Side-chain replacements in a minibinder for DNA polymerase III subunit chi

The target is DNA polymerase III subunit chi: MPDIWFYHLEKTPLPQVLPDLLEKVVQKGWRAYIHGHEDDKIDTLNAELWTYNPAAFLAHGKEGDELAPRQPILMGTSGVMVNKPEVYVSVSPIDMPDISTTERCMVVFEGADTDHLAWARSQWKRLKGESLELAYWKQNAQGRWEKIQ

The starting binder is: MTKEELRKRLKKAVNLAISALEKNDEKKYARNLDFLEVFLYEIRKNPDVSSEDVKEVVEELIKKYPDYPEIAKILRK

Co-folded model of the target and the binder:
């Protein structure tokens, strides 16, 4: 079972934060799967990863494409992790697939989205009862990640 | 994507592979070669990236890193 890290966003939108997290994944030689609830969210994230930091290397693609099994960063709605990632990333309040084969689960949510926040809190409570290694990260006023738990 | 942005991104991908090879991390090296190949595929199909810029940057990188034939082979694809 992976370590499970919750990323609570305050002021910076998810598409502006996610690339920094993914760059660290790629620098380890790891793959990630990004699980979102609908194609519009996936398309938005896909486009923003191309335009993020021009010096950054964030090779990525969408599920269903020919090279999906080989993508460093694969994005989709199905939760079928065909790229066999070390990192699962939840960006929507949707049920997780079987993540037992991963090293890290990241639950990324915006605090201003009250439904997503409520979902994230319910996942924290459920997973804490399962004796898993959990961490909770929140952005401070300067936009830096601080471990709260 | 500008030619300079393309150069920086491809150079980063190549250097990740070189760094892994220099540290004798065979698993990470193989993974980073695969990442480079997939990234080139996505770049070449992206309509906002000039195919001429890709050709020029690829040739620059092959000349800059002559001691890495596996990387050069991927860059030529």
């Amino acid at each position: 079972m992976p370590d499970i890290w919750f990323y609570h966003l305050e002021k910076t939108p998810l598409p502006q934060v996610l690339p920094d997290l993914l760059e660290k994944v790629v620098q380890k030689g790891w793959r990630a799967y990004i699980h979102g609830h609908e194609d519009d969210k996936i398309d938005t994230l896909n486009a923003e990863l191309w335009t993020y930091n021009p010096a950054a290397f964030l090779a990525h693609g969408k599920e269903g494409d020919e090279l999906a099994p080989r993508q460093p960063i694969l994005m989709g709605t199905s939760g079928v992790m065909v790229n066999k990632p070390e990192v699962y990333v939840s960006v929507s309040p949707i049920d997780m697939p079987d993540i037992s084969t991963t090293e890290r689960c990241m639950v990324v949510f915006e605090g201003a989205d009250t439904d997503h926040l409520a979902w994230a809190r319910s996942q924290w409570k459920r997973l804490k009862g399962e004796s898993l290694e959990l961490a909770y990260w929140k952005q401070n006023a300067q936009g830096r990640w601080e471990k709260i738990q | 994507m500008t030619k300079e942005e393309l150069r920086k991104r491809l150079k980063k991908a190549v250097n990740l592979a070189i760094s892994a090879l220099e540290k004798n991390d065979e698993k990470k090296y193989a993974r980073n070669l695969d990442f480079l190949e997939v990234f080139l595929y996505e770049i070449r199909k992206n309509p906002d990236v000039s195919s001429e810029d890709v050709k020029e940057v690829v040739e620059e990188l092959i000349k800059k890193y002559p001691d890495y034939p596996e990387i050069a082979k991927i860059l030529r694809k």

All structures and binding outcomes here are computed, and only experiments could confirm them.

Problem. In the starting binder, our first parent, K8 in helix 1 touches target A55. In helix 2, V38 meets target L67, R70 and Q71, while E42 touches target W50 and hydrogen-bonds to Q71. How would affinity compare after K8Y, V38Y and E42Q?

Solution. Predicted affinity is far lower, and no reliable bound structure emerges. Tyrosine may crowd the site that valine fits, but no replacement is tested alone.

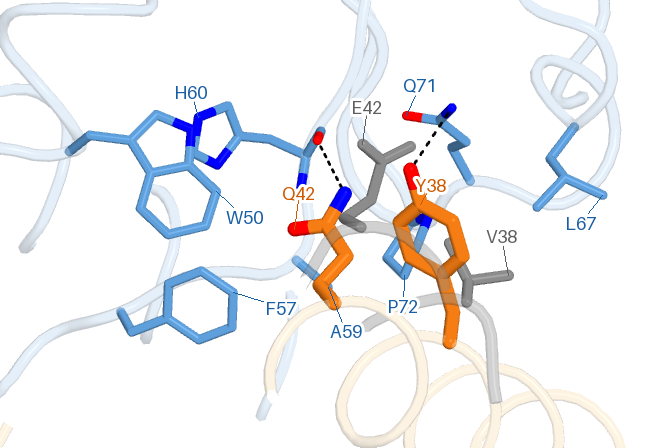
V38Y and E42Q near target W50, L67 and Q71, with old side chains gray, new ones orange and target residues blue. In every panel, a dashed line is a polar contact in that particular model; the text goes by what most predictions agree on, which may be fewer bonds.

Problem. Binder L61, in helix 3, has no lasting target contact. Is the L61I variant a better binder than the parent?

Solution. No, they are predicted to be on par, and the parent stays. I61 also sits away from the interface, and a new hydrogen bond from binder Y41 to target E66 brings no evident benefit.

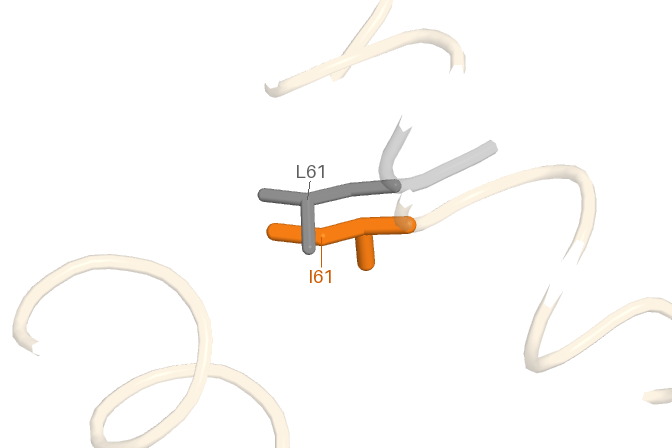
L61I, with no target residue close enough to show.

Problem. Binder K28, in helix 2, hydrogen-bonds to the backbone of target Q27 and touches target K28 and G29. Does K28V make binding tighter, looser or the same?

Solution. Looser, by prediction. Valine keeps only target G29, which binder R31 and F35 no longer rest against. Lysine's reach and hydrogen bond probably help in this parent.

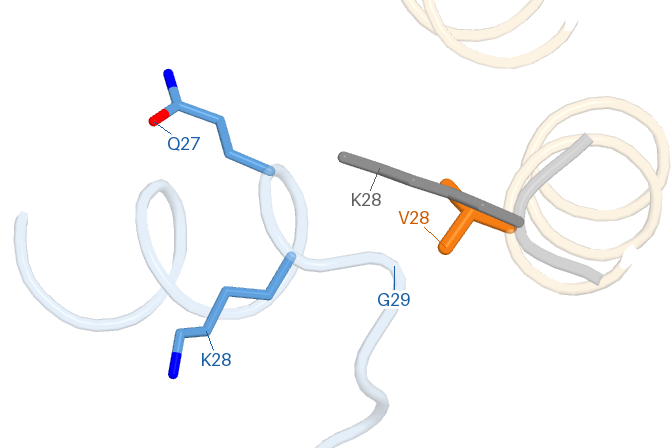
K28V beside target Q27, K28 and G29.

Problem. Binder D34, in helix 2, forms salt bridges with target R31 and R70. Is D34M tolerated without loss of affinity?

Solution. No, computed affinity falls sharply, and the binder cannot be placed reliably. The likely cause is that neutral methionine cannot balance the arginines' positive charge.

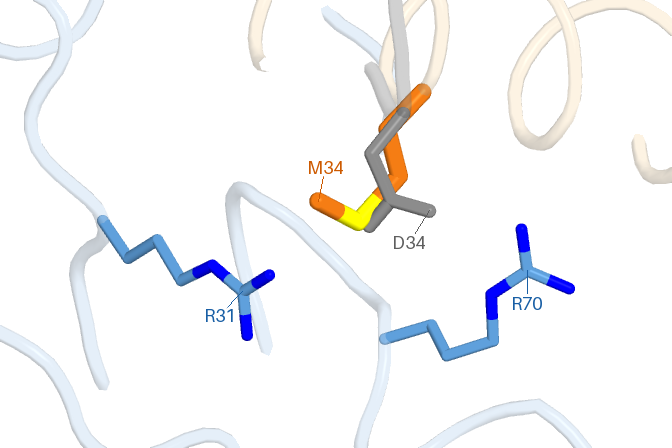
D34M with target R31 and R70.

Problem. Binder R9, in helix 1, hydrogen-bonds to the target backbone at W50, N53 and P54. Binder F39, in helix 2, lies against target W50, F57 and A59, while E52 in helix 3 has no stable contact. Imagine a variant with R9K, F39R and E52K: how would its affinity compare?

Solution. Modelled affinity is lower. K9 holds only target P54, and R39 merely grazes target A56, L58 and A59. Putting a charge in place of a ring on this nonpolar patch is a plausible cause, though it is not isolated.

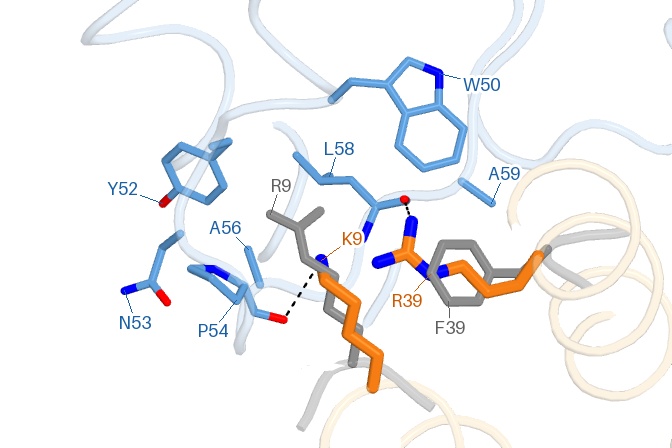
R9K and F39R near target W50, N53, P54 and A59.

Problem. Binder F35, in helix 2, nestles among target V26, G29, W30, R31, F57 and P72. Binder K28 bonds to target Q27, and binder F39 covers the target's W50 patch. Do K28T, F35Y and F39K make a better binder?

Solution. No, it is predicted to be far poorer, with no dependable binding geometry. A charge at binder position 39 is again suspect, but the other replacements may contribute.

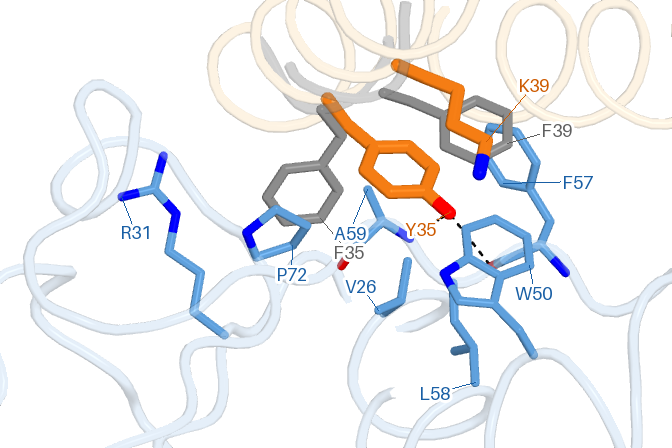
F35Y and F39K near target V26, W50, F57 and P72.

Problem. In helix 1, binder E5 touches target P54 and binder L16 touches target F57. Binder F39 meets target W50, F57 and A59. What is the verdict on E5L, L16M and F39Y: tighter, looser or the same?

Solution. About the same in the prediction, so the parent stays. L5 shifts to target A55, M16 adds target V26, and Y39 keeps only target A59. Gains and losses may cancel.

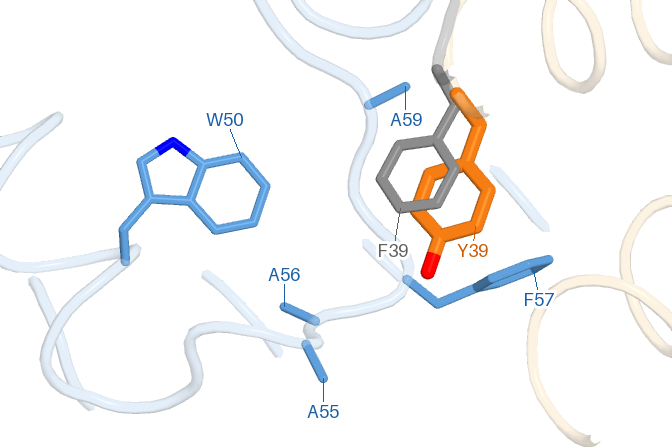
F39Y with target W50, F57 and A59.

Problem. Binder M1, at the chain's start, rests on target W50, which I43 in helix 2 just brushes. Binder R31 bonds to the backbone of target G29 and forms a salt bridge with target E86, close to the like-charged target R31. Are M1Q, R31Q and I43F tolerated?

Solution. No, much of the predicted affinity is lost, and the bound arrangement is uncertain. Losing the salt bridge or crowding target W50 could be responsible.

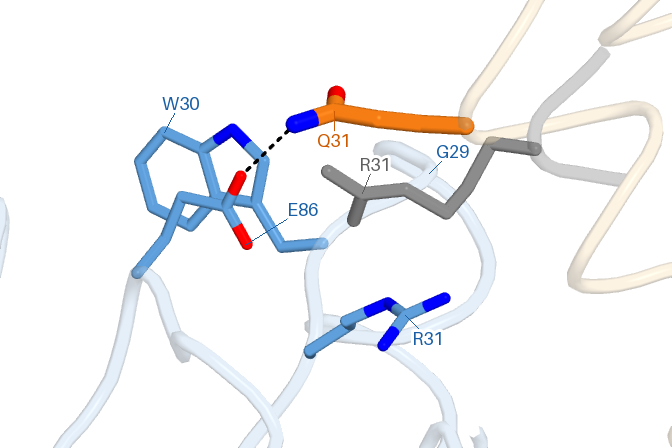
Binder R31Q beside target G29, R31 and E86.

Problem. Binder F39 still contacts target W50, F57 and A59. How would affinity compare if a variant differed only by F39Y?

Solution. Predicted affinity is higher, and this becomes the parent. Tyrosine preserves the ring's contacts, while binder K12 gains a salt bridge to target E23 and binder Y41 bonds to target E66. The added hydroxyl has no evident partner, so the benefit may be indirect. E5L and L16M together apparently masked it earlier.

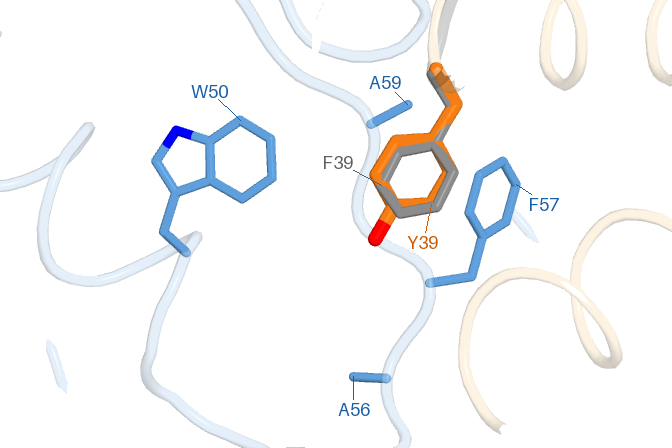
F39Y against target W50, A56, F57 and A59.

Problem. Binder K8 touches target A55, binder F35 sits among target V26, G29, R31, F57 and P72, and E37 in helix 2 forms a salt bridge with target R70. Is the variant with K8H, F35Y and E37Q a better binder?

Solution. No, it is computed to be poorer. H8 keeps target A55, but Y35 bonds to the backbone of target A59 and leaves G29, R31 and F57. Q37 offers target R70 only a hydrogen bond. Reduced packing and the missing charge may both matter.

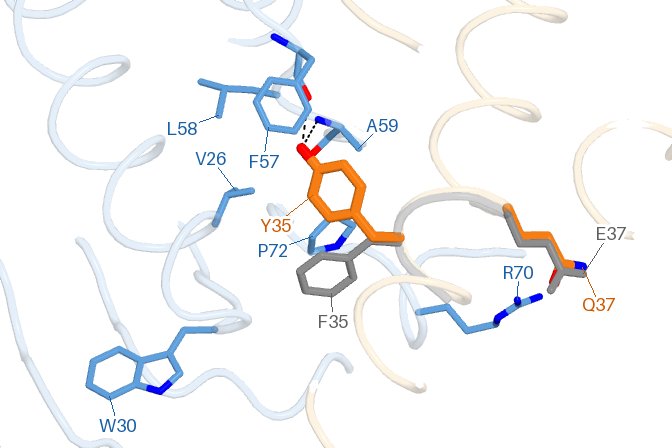
F35Y and E37Q near target V26, A59, R70 and P72.

Problem. Binder R9 bonds to the target backbone at W50, N53 and P54. Is binding tighter, looser or the same with R9K alone?

Solution. Predicted binding is about the same, and the parent keeps arginine. Lysine bonds to the target backbone at N53, P54 and A56, apparently an adequate substitute. This strengthens the suspicion against F39R in the earlier variant.

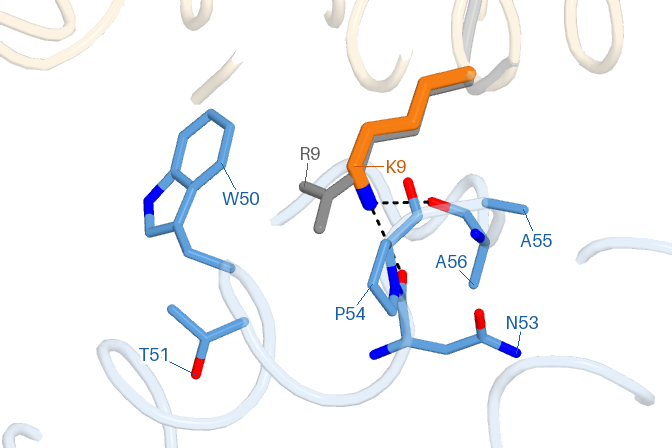
R9K beside target W50, N53, P54 and A56.

Problem. Binder Y39 lies against target W50, F57 and A59. Is Y39L tolerated without loss of affinity?

Solution. No, modelled affinity drops. Leucine only skims target A59, and binder M1 and R9 lose contacts with target W50. Being hydrophobic seems insufficient here, probably because a broad ring is needed to span the patch.

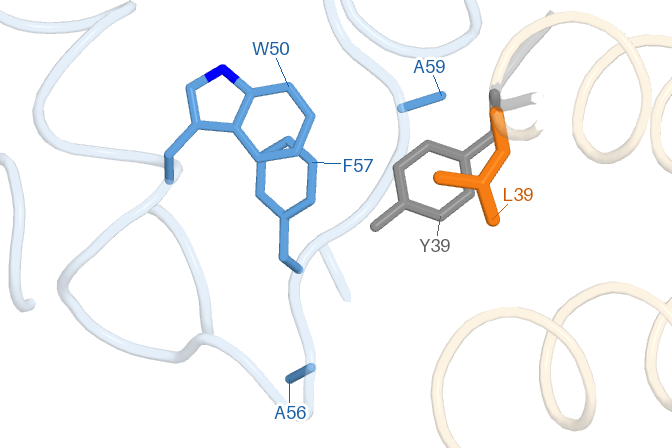
Y39L with target W50, F57 and A59.

Problem. Binder M1 touches target W50, binder E5 touches target P54, and binder R9 bonds to the nearby target backbone. How would affinity compare with M1I, E5M and R9V?

Solution. It is predicted to be lower. I1 and V9 reach target F57, but binder K12 and A13 lose it, and M5 finds no lasting partner. The new nonpolar side chains may seat helix 1 less favorably, though their separate effects are unknown.

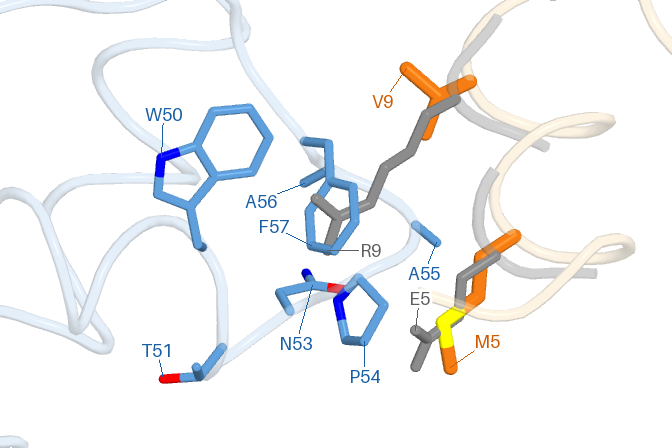
R9V and E5M near target W50, P54 and F57.

Problem. Binder F35 is surrounded by target V26, G29, R31, F57 and P72. Does F35W give a better binder?

Solution. Yes, by prediction, and it joins Y39 in the parent. Tryptophan keeps those neighbors and adds target W30, suggesting that the larger ring fills the site more fully. Along helix 1, binder R9 gains a backbone-to-backbone bond with target P54, while binder K12 loses target E23.

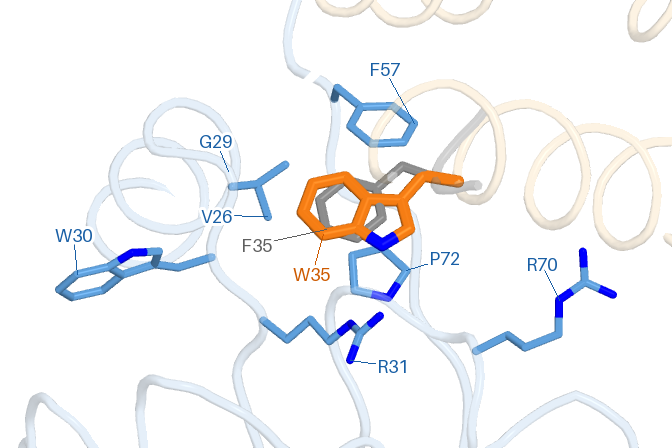
F35W among target V26, W30, R31, F57 and P72.

Problem. Binder K11, in helix 1, has no stable target contact. In helix 2, Y39 covers target W50, F57 and A59, while Y41 touches target L67 and hydrogen-bonds to E66. What is the verdict on K11S, Y39F and Y41H: tighter, looser or the same?

Solution. Far looser, as modelled. F39 keeps its neighbors, and H41 retains target L67 but loses E66. Undoing the favorable F39Y may contribute, but these modest contact changes do not explain so large a drop.

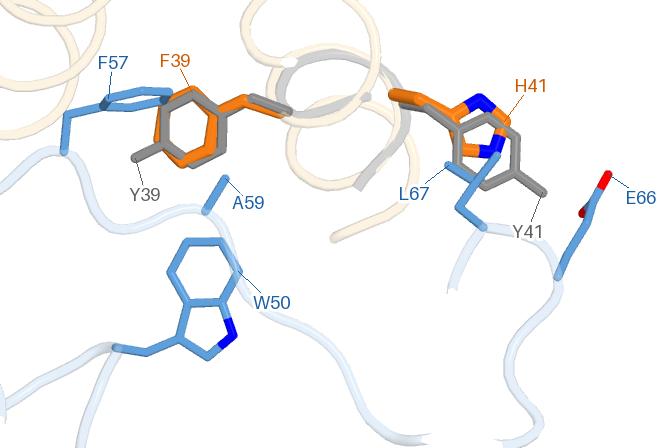
Y39F and Y41H near target W50, F57, E66 and L67.

Problem. Binder R9 now bonds through its side chain to the backbone of target W50 and Y52, and through its own backbone to target P54. Is R9S tolerated?

Solution. Yes, and predicted affinity even improves, so S9 is carried forward. It makes a backbone-to-backbone hydrogen bond with target A55, which binder E5 and K8 now also touch. A small polar residue may let helix 1 settle against this loop.

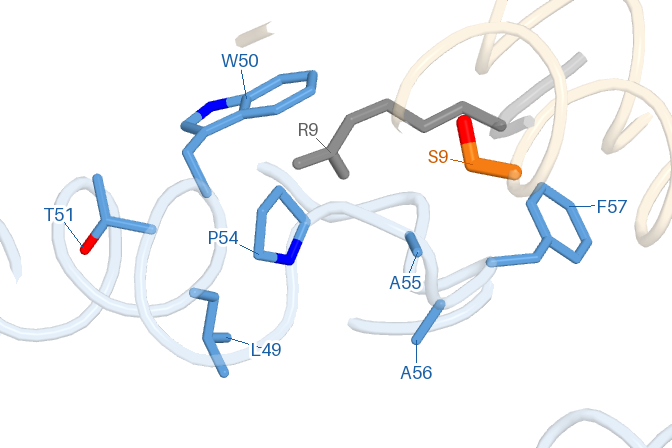
R9S beside target W50, P54, A55 and F57.

Problem. Binder K28 bonds to target Q27 and touches G29. Binder E42 meets target W50 and Q71, while K45, at the end of helix 2, has no lasting contact. How would affinity compare after K28L, E42N and K45G?

Solution. Computed affinity is higher, and all three replacements are kept. N42 retains the old contacts and adds a hydrogen bond to the backbone of target H60, while binder N46 reaches target W50. L28 only grazes target G29, and G45 makes no stable contact. The shorter, neutral N42 may outweigh the lost bond to target Q27, but no variant isolates it.

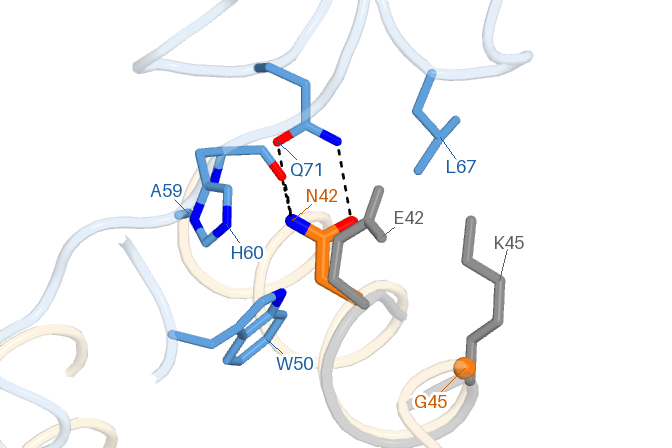
E42N and K45G near target W50, H60 and Q71.

This variant is the best overall. It carries R9S, K28L, F35W, F39Y, E42N and K45G, and is predicted to bind far better than the start, with a confidently modelled interface.

Its sequence is: MTKEELRKSLKKAVNLAISALEKNDEKLYARNLDWLEVYLYNIRGNPDVSSEDVKEVVEELIKKYPDYPEIAKILRK

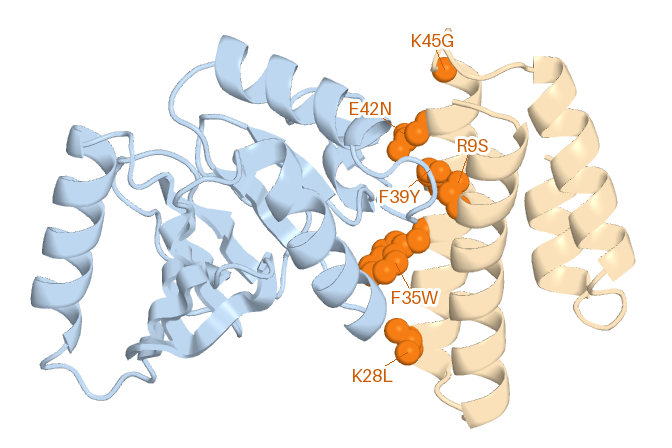
The final complex, with the target pale blue, the binder pale orange and side chains that differ from the start as orange spheres.

The predictions favor aromatic anchors on binder helix 2: tryptophan at 35 among target V26, W30, F57 and P72, and tyrosine at 39 across target W50, F57 and A59. Around them, they favor keeping acidic binder residues at 34 and probably 37, facing target R70. On helix 1, serine at 9 suits the target loop around A55. Evidence from combined replacements also supports binder R31 near target E86, a compact V38, and N42 beside target H60 and Q71.

The predictions argue against losing the ring at binder position 39, removing the charge at 34, or placing valine at 28. Tyrosine at 35 or 38 is also doubtful, although each appears only alongside other replacements.